Computed interface notes for a helical minibinder against a molybdopterin synthase sulfur carrier subunit

The starting design is a helical minibinder of 90 residues, aimed at the molybdopterin synthase sulfur carrier subunit of an alphaproteobacterium, a small protein that supplies sulfur for building the molybdenum cofactor. Structures and outcomes alike in this note are computed predictions; none has been measured.

Target sequence: MKVFVRVLGFSNIDTIGLGPTGESYIQIPIGTSLSEFIAQLPIPNSSPAILVNGSTIPPEKRASRLLLDKDEITIFPALKGGNLFFKLPKICSID
Starting binder sequence: SDSMDVEKLVNLLEEVFERISDARSKVTVLMAVIEMALNGDALEEFAEKLGPETVDKLMKLIEDYRNGNIDDEEAVERIEEILEEIKEAA

Computed backbone of the complex, before any changes:
């Protein structure tokens, strides 16, 4: 099966193996999990943010998320302290 | 770096605008990046450096898009405007 992968925000895209654009279609075996796929990429960040088809996949769900044909995977570095879920602001007023 | 990442946020948002052309895909990734920045332990530091008005704009944009008040193209335009404001303040 074939998936589309895109990496963003990494300073040395050429070392990731996706070419100079940082994106590629990759042929993978049927039944490959997201965690198995990510392990094959030399991502310089140990805790990247990962989207599949626009949906955030948290680390604990990556081993059980089987990739499908034509899945779109987006990988970018986590910002400091960042979870992808919204928190209430403590110092900002909305009023 | 790991102490304050406004530069990383700006660079990541700019990279999304440069490399993703489809409005749906662009807004999806932009929203994820913005939500990550707003949910971090560094939120107070982001609010201090960006200004409380900018943080309020980002939160309101997310709410408007999730509620269906603005479409993909309008969300992209508003994110781009806010990004330019951040760049001018830096």
């Amino acid at each position: 099966m074939k998936v589309f992968v895109r990496v963003l925000g990494f300073s040395n895209i050429d070392t990731i193996g996706l070419g100079p654009t940082g994106e590629s279609y990759i042929q993978i075996p049927i039944g490959t999990s997201l965690s198995e796929f990510i392990a094959q990429l030399p991502i310089p960040n140990s805790s990247p943010a990962i989207l599949v088809n626009g949906s955030t996949i948290p680390p604990e769900k990556r081993a059980s998320r089987l990739l499908l044909d034509k899945d779109e995977i987006t990988i970018f570095p986590a910002l400091k302290g960042g979870n992808l879920f919204f928190k209430l602001p403590k110092i900002c007023s909305i009023d | 770096s790991d102490s304050m990442d406004v530069e990383k946020l700006v660079n990541l948002l700019e990279e999304v605008f440069e490399r993703i052309s489809d409005a749906r895909s662009k807004v999806t990734v932009l929203m994820a990046v913005i939500e990550m920045a707003l949910n971090g332990d560094a939120l107070e530091e982001f609010a201090e450096k960006l200004g409380p008005e900018t943080v309020d704009k980002l939160m309101k944009l997310i709410e408007d898009y999730r509620n269906g008040n603005i479409d993909d193209e309008e969300a992209v335009e508003r994110i781009e405007e806010i990004l330019e404001e951040i760049k001018e303040a830096a």

In the starting model, the binder lays its first two helices across the target. On helix 1, binder Leu9 rests against target Leu79, and binder Leu12 against target Leu8 and Phe76. Binder Glu15 touches target Leu8 and hydrogen-bonds to the backbone of target Gly9. Binder Arg19 hydrogen-bonds to the backbone of target Val7, Thr21 and Gly22 and forms a salt bridge with target Glu23, while binder Asp5 hydrogen-bonds to the backbone of target Lys80. In the loop that follows, binder Ile20 covers target Arg6. On helix 2, binder Thr28 meets target Gly54, Val29 meets Leu51 and Thr74, Ala32 meets Leu51, Val33 meets Phe76, and Met36 reaches a greasy patch around target Phe76, Ala78 and Leu79. This design is the first incumbent.

Trial 1 makes two changes on helix 1 of the binder, Asp2 to Pro and Glu15 to Gln. Asp2 only grazes target Lys80, whereas Glu15 lies on target Leu8 and hydrogen-bonds to the backbone of target Gly9. When both changes go into the binder, predicted affinity for the target holds, and the incumbent stays. Gln15 keeps both contacts of Glu15, and Pro2 has no lasting contact. The likely reason is that Gln is close to Glu in size and still polar, so the negative charge seems to matter little here.

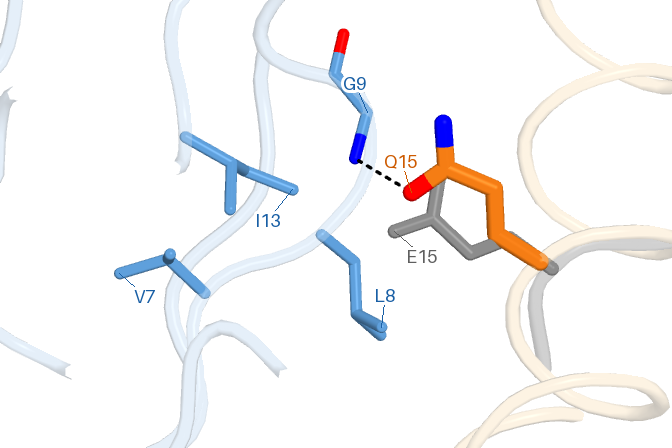
Close-up of Glu15 to Gln, with the old side chain gray, the new one orange, and target residues Val7, Leu8, Gly9 and Ile13 blue. The close-ups each come from a single predicted structure, whose polar contacts are dashed; the discussion ignores those that don't recur across predictions.

Trial 2 changes Ser25 to Arg and Val29 to Ile, both on helix 2 of the binder. Ser25 hardly reaches target Glu72; Val29 sits against target Leu51 and Thr74. The likely effect of the pair is that predicted binding gets stronger, and both changes carry forward in a new incumbent. Arg25 now lies along target Glu72 and forms a salt bridge with it, although target Arg6, of like charge, is close by. Ile29 keeps its contact with Thr74 but not the one with Leu51. Opposite charges meeting at Glu72 probably help, but this trial cannot divide the gain between the two changes.

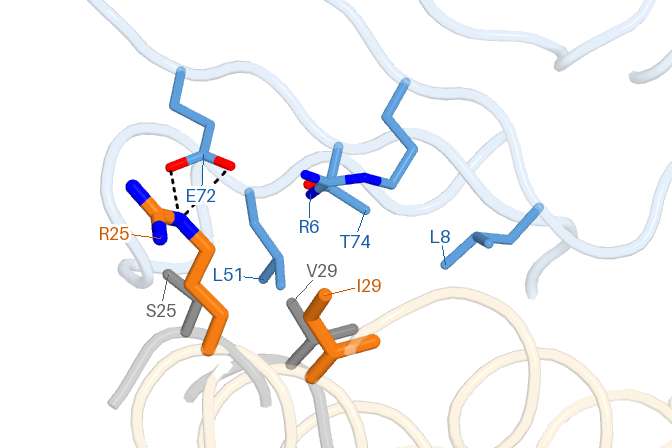
Close-up of Val29 to Ile and Ser25 to Arg, with target residues Arg6, Leu8, Leu51, Glu72 and Thr74.

Trial 3 changes Val33 to Ile on helix 2 and Glu63 to Arg on helix 4 of the binder. Val33 rests on target Phe76, and Glu63 scarcely meets target Ile94. Relative to the incumbent, the pair makes the predicted interaction neither stronger nor weaker, so neither change is kept. Ile33 still covers Phe76, and Arg63 now touches target Ile91, while binder Leu43 lets go of that same residue. Val and Ile are both greasy and similar in size, which probably explains why position 33 tolerates the swap.

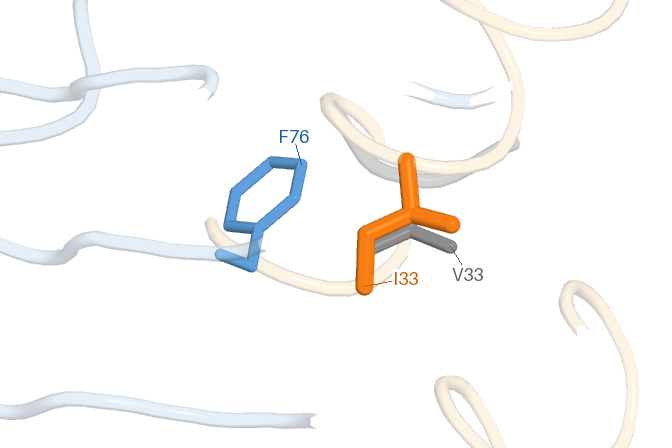
Close-up of Val33 to Ile, with target residue Phe76.

Trial 4 changes Glu15 to Asn on helix 1 and Arg25 to Trp on helix 2 of the binder. Glu15 has its usual contacts with target Leu8 and Gly9, and Arg25 has its salt bridge with target Glu72. With the two changes, the predicted association with the target seems to deteriorate sharply, and the incumbent stays. Asn15 keeps the hydrogen bond to Gly9 but, being shorter, no longer covers Leu8. Trp25 lies against target Asn53, Gly54 and Glu72, yet it has no charge to pair with Glu72. Either loss may contribute; the trial does not separate them.

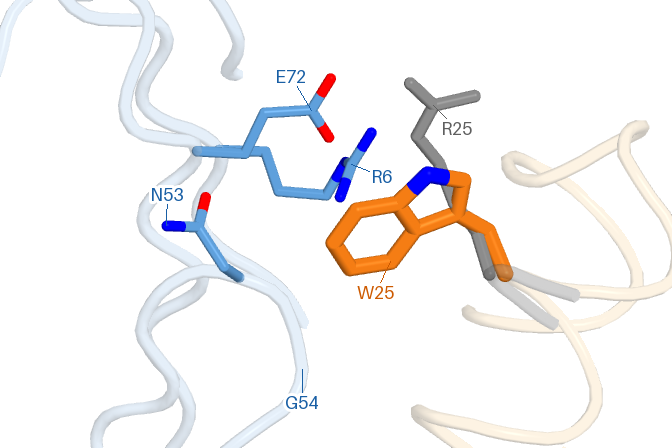
Close-up of Arg25 to Trp, with target residues Arg6, Asn53, Gly54 and Glu72.

Trial 5 returns to binder position 15 alone, changing Glu15 to Ile. The old residue combines contact with target Leu8 and a hydrogen bond to the backbone of target Gly9. Carrying Ile15, the binder is, in relation to the incumbent, impaired in predicted binding, and the change is dropped. Ile15 still touches Leu8, but the hydrogen bond is gone, and the salt bridge between binder Arg19 and target Glu23 disappears as well. A purely greasy side chain cannot hydrogen-bond to Gly9, which probably accounts for part of the loss.

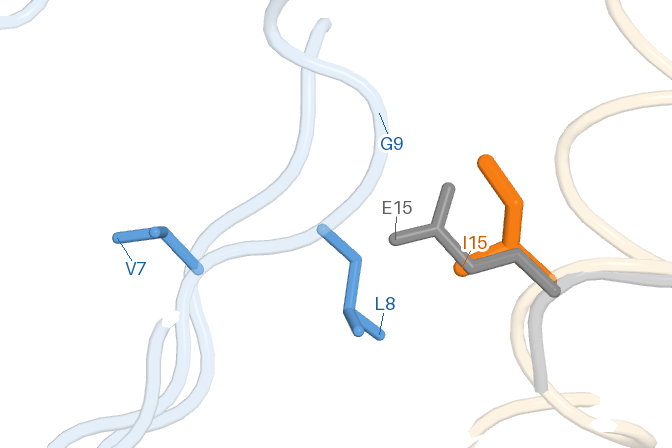
Close-up of Glu15 to Ile, with target residues Val7, Leu8 and Gly9.

Trial 6 changes Arg19 to Leu at the end of helix 1 and Val33 to Tyr on helix 2 of the binder. Arg19 holds the backbone of target Val7, Thr21 and Gly22, lies on Leu8 and pairs with Glu23; Val33 covers target Phe76. When both changes go into the binder, predicted affinity for the target falls steeply, and the incumbent stays. The model gives no dependable placement for this variant, so its new contacts cannot be read. Leu can neither hydrogen-bond nor carry charge, a probable factor, but the share due to Tyr33 is unknown.

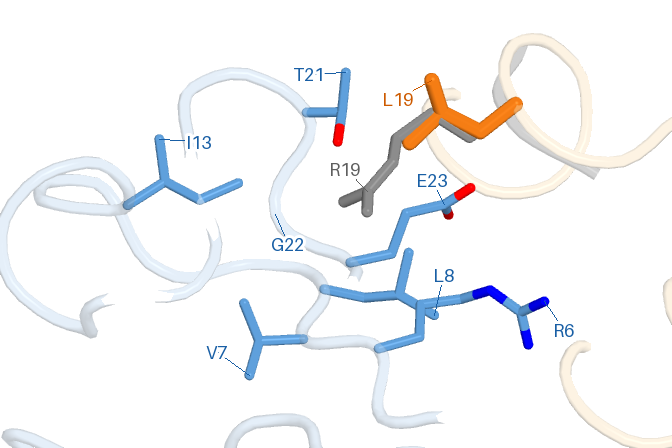
Close-up of Arg19 to Leu, the variant laid onto the earlier design's pose, with target residues Arg6, Val7, Leu8, Ile13, Thr21, Gly22 and Glu23.

Trial 7 changes Ala32 to Asp on helix 2 and Gly40 to Thr in the loop after it. Binder Ala32 is set against target Leu51, and binder Gly40 only brushes target Gly81 and Gly82. The likely effect of the pair is that predicted binding gets much weaker, and neither change is kept. Here too the predicted placement is unreliable, leaving no new contacts to describe. A charged side chain facing greasy Leu51 is a plausible cause, though Thr40 cannot be ruled out.

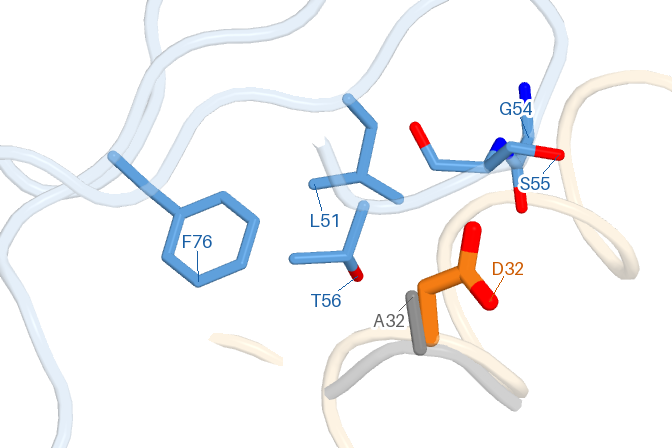
Close-up of Ala32 to Asp, with target residues Leu51, Gly54, Ser55, Thr56 and Phe76.

Trial 8 changes Met36 to Asp on helix 2 and Asp56 to Asn on helix 4 of the binder. Met36 lies on target Phe76 and Ala78, while Asp56 is at most a glancing neighbor of target Ser93. Relative to the incumbent, the pair makes the predicted interaction neither stronger nor weaker, and the incumbent stays. Asp36 touches target Phe76 and Leu84 and hydrogen-bonds to the backbone of target Leu79; Asn56 touches nothing lasting. The new hydrogen bond may offset the loss of a greasy side chain.

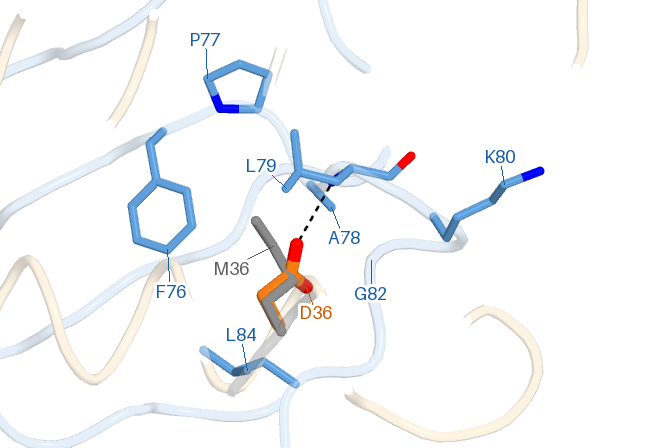
Close-up of Met36 to Asp, with target residues Phe76, Pro77, Ala78, Leu79, Lys80, Gly82 and Leu84.

Trial 9 changes binder Arg19 to Gln, with nothing else altered. Arg19 has the same hydrogen bonds, contact with Leu8 and salt bridge to target Glu23 as before. With Gln19, the predicted association with the target seems to deteriorate sharply, and Arg19 stays. Gln19 makes only faint contact with target Leu8, Thr21 and Glu23. Gln is polar but shorter and uncharged, so it probably cannot replace either the reach or the charge of Arg.

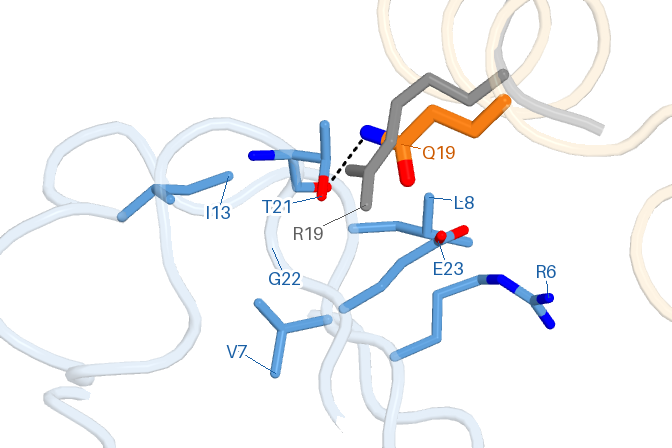
Close-up of Arg19 to Gln, with target residues Arg6, Val7, Leu8, Ile13, Thr21, Gly22 and Glu23.

Trial 10 changes Asp5 to Leu near the start of helix 1. In the incumbent, binder Asp5 no longer shows its starting hydrogen bond and just skims target Leu79. Carrying Leu5, the binder is, in relation to the incumbent, improved in predicted binding, and the change carries forward. Leu5 settles against target Leu79 and Lys80. A greasy side chain probably suits Leu79 better than a charged one does.

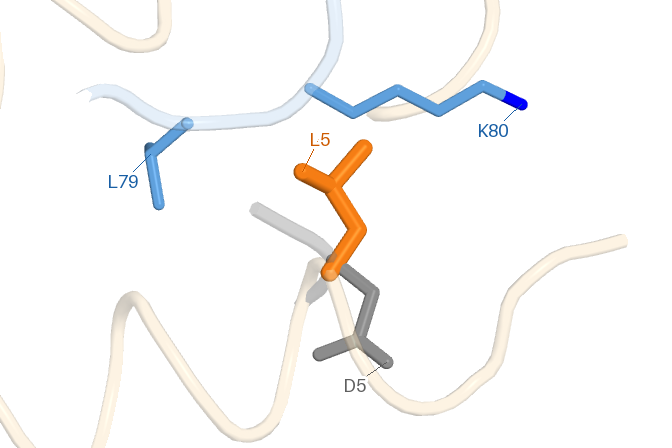
Close-up of Asp5 to Leu, with target residues Leu79 and Lys80.

Trial 11 changes Ile20 to Glu in the loop after helix 1, where binder Ile20 covers target Arg6. When Glu20 goes into the binder, predicted affinity for the target falls, and Ile20 stays. Glu20 does form a salt bridge with Arg6, but binder Arg25 loses its packing against target Glu72. The contacts do not fully explain the result; the new charge pair evidently does not make up for what is lost.

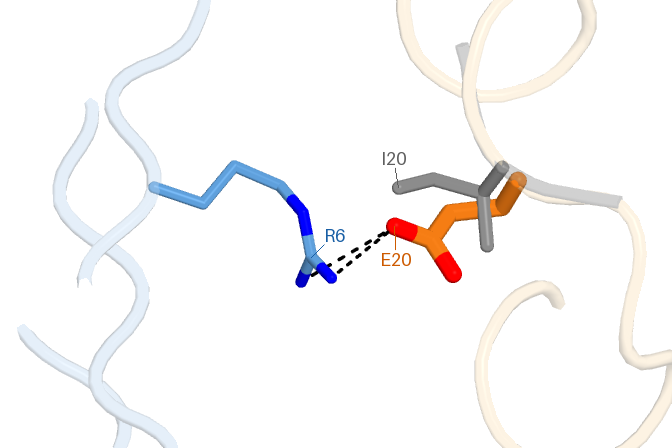
Close-up of Ile20 to Glu, with target residue Arg6.

Trial 12 changes Leu12 to Asp in the middle of helix 1, where binder Leu12 lies between target Leu8 and Phe76. The likely effect of Asp12 is that predicted binding gets much weaker, and Leu12 stays. The model finds no trustworthy placement, so no new contacts can be given. A negative charge is probably a poor match for two greasy neighbors.

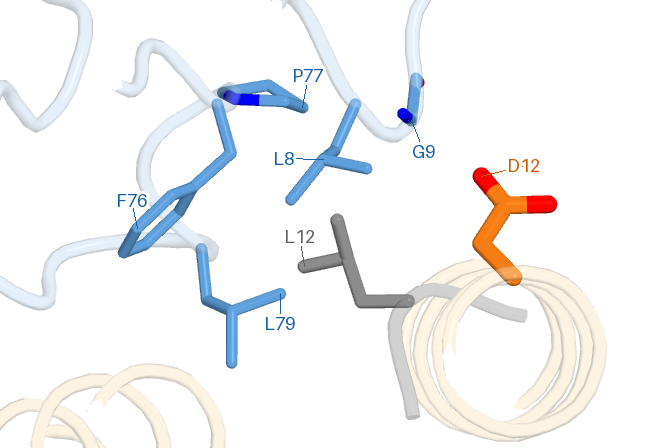
Close-up of Leu12 to Asp, the variant laid onto the earlier design's pose, with target residues Leu8, Gly9, Phe76, Pro77 and Leu79.

Trial 13 changes Arg25 to Tyr on helix 2. Binder Arg25 lies along target Glu72 and pairs with its charge, with target Arg6 nearby. Relative to the incumbent, Tyr25 makes the predicted interaction weaker, and Arg25 stays. Tyr25 still touches Glu72 but has no positive charge, so the lost salt bridge is the likely reason.

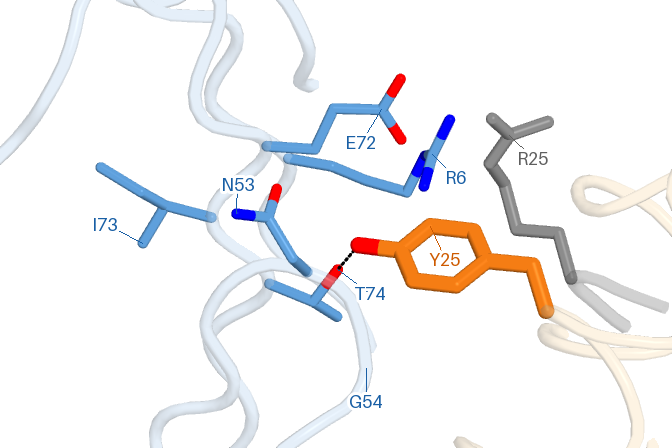
Close-up of Arg25 to Tyr, with target residues Arg6, Asn53, Gly54, Glu72, Ile73 and Thr74.

Trial 14 changes Thr28 to Gln, one helical turn beyond position 25. Binder Thr28 rests on target Gly54. With Gln28, the predicted association with the target seems to improve, and the change joins the incumbent. Gln28 keeps the contact with Gly54, while binder Arg25 now also reaches target Asn53 and Gly54 and is no longer crowded by target Arg6. The longer side chain may favor this arrangement, though the contacts do not show how.

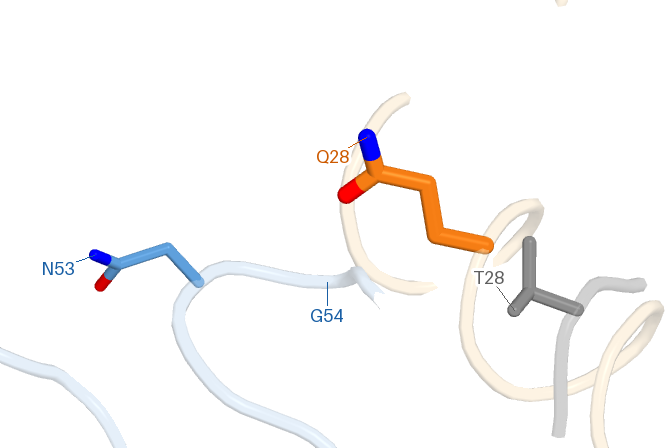
Close-up of Thr28 to Gln, with target residues Asn53 and Gly54.

Trial 15 changes Ile29 to Pro within helix 2, where binder Ile29 lies on target Thr74. Carrying Pro29, the binder is, in relation to the incumbent, severely impaired in predicted binding, and Ile29 stays. Pro29 barely meets target Leu51, binder Leu9 loses target Leu79, and binder Arg25 loses Asn53 and Gly54. Proline fits poorly inside a helix, which probably disturbs more than this one contact.

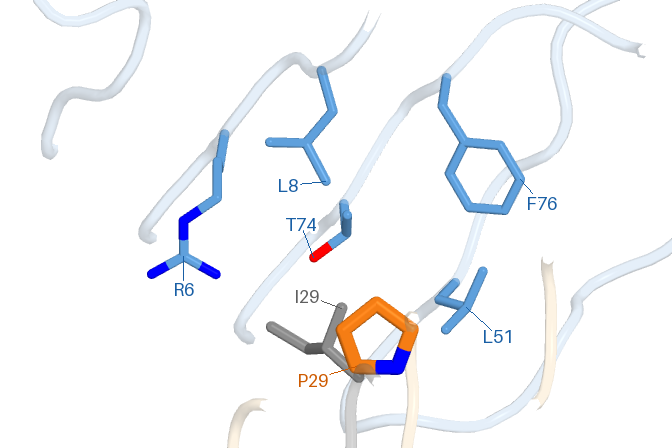
Close-up of Ile29 to Pro, with target residues Arg6, Leu8, Leu51, Thr74 and Phe76.

Trial 16 changes Asp41 to Glu in the loop after helix 2. In the incumbent, binder Asp41 has no lasting contact with the target. When Glu41 goes into the binder, predicted affinity for the target holds, and the change is not kept. Glu41 makes no lasting contact either. The charge is the same and only the length differs, in keeping with the flat result.

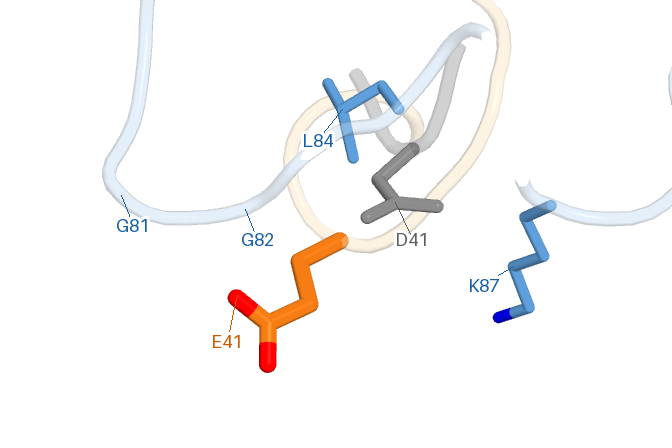
Close-up of Asp41 to Glu, with target residues Gly81, Gly82, Leu84 and Lys87.

The overall best is therefore the incumbent from trial 14, which carries Asp5 to Leu, Ser25 to Arg, Thr28 to Gln and Val29 to Ile. It is predicted to bind far better than the starting design.

Final binder sequence: SDSMLVEKLVNLLEEVFERISDARRKVQILMAVIEMALNGDALEEFAEKLGPETVDKLMKLIEDYRNGNIDDEEAVERIEEILEEIKEAA

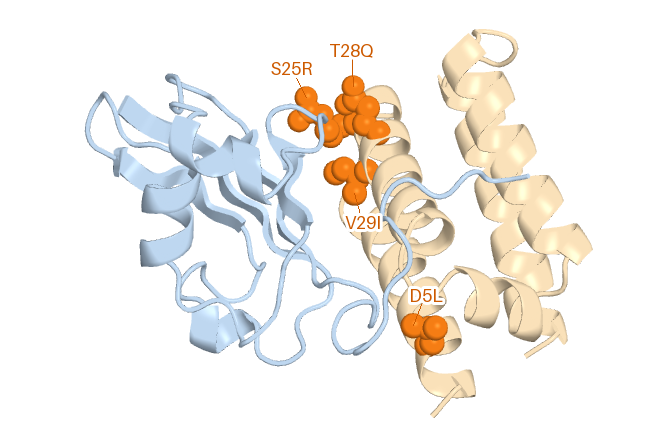
The whole final complex, with the target pale blue, the binder pale orange, and the side chains that differ from the start shown as orange spheres.

For this target, the predictions favor a greasy stripe flanked by well-placed polar groups. Along the stripe, binder position 5 gains from Leu against target Leu79, and position 12 needs a greasy residue against Leu8 and Phe76, with Asp strongly disfavored. Position 33 accepts Val or Ile on Phe76. Position 32 appears to want a small, uncharged residue near Leu51, though its Asp variant was tried only alongside another change. Position 36 is more forgiving: Asp held level with Met, again in a pair.

Among the polar positions, 19 is the most demanding: Arg serves the backbone of Val7, Thr21 and Gly22 as well as Glu23, and even Gln falls far short. Position 15 favors a side chain that both covers Leu8 and hydrogen-bonds to Gly9, as Glu and Gln do; Ile loses the bond, and Asn, tested in a pair, loses the cover. Position 25 favors Arg facing Glu72, since Tyr alone is weaker and Trp fares badly in combination. Position 28 favors Gln over Thr beside Gly54.

What to avoid follows from the same predictions: charge set against the greasy stripe at position 12, proline within helix 2, and the exchange of Ile20 for Glu, even though Glu can pair with target Arg6. Gaining one salt bridge is no guarantee of a better predicted binder if contacts elsewhere give way.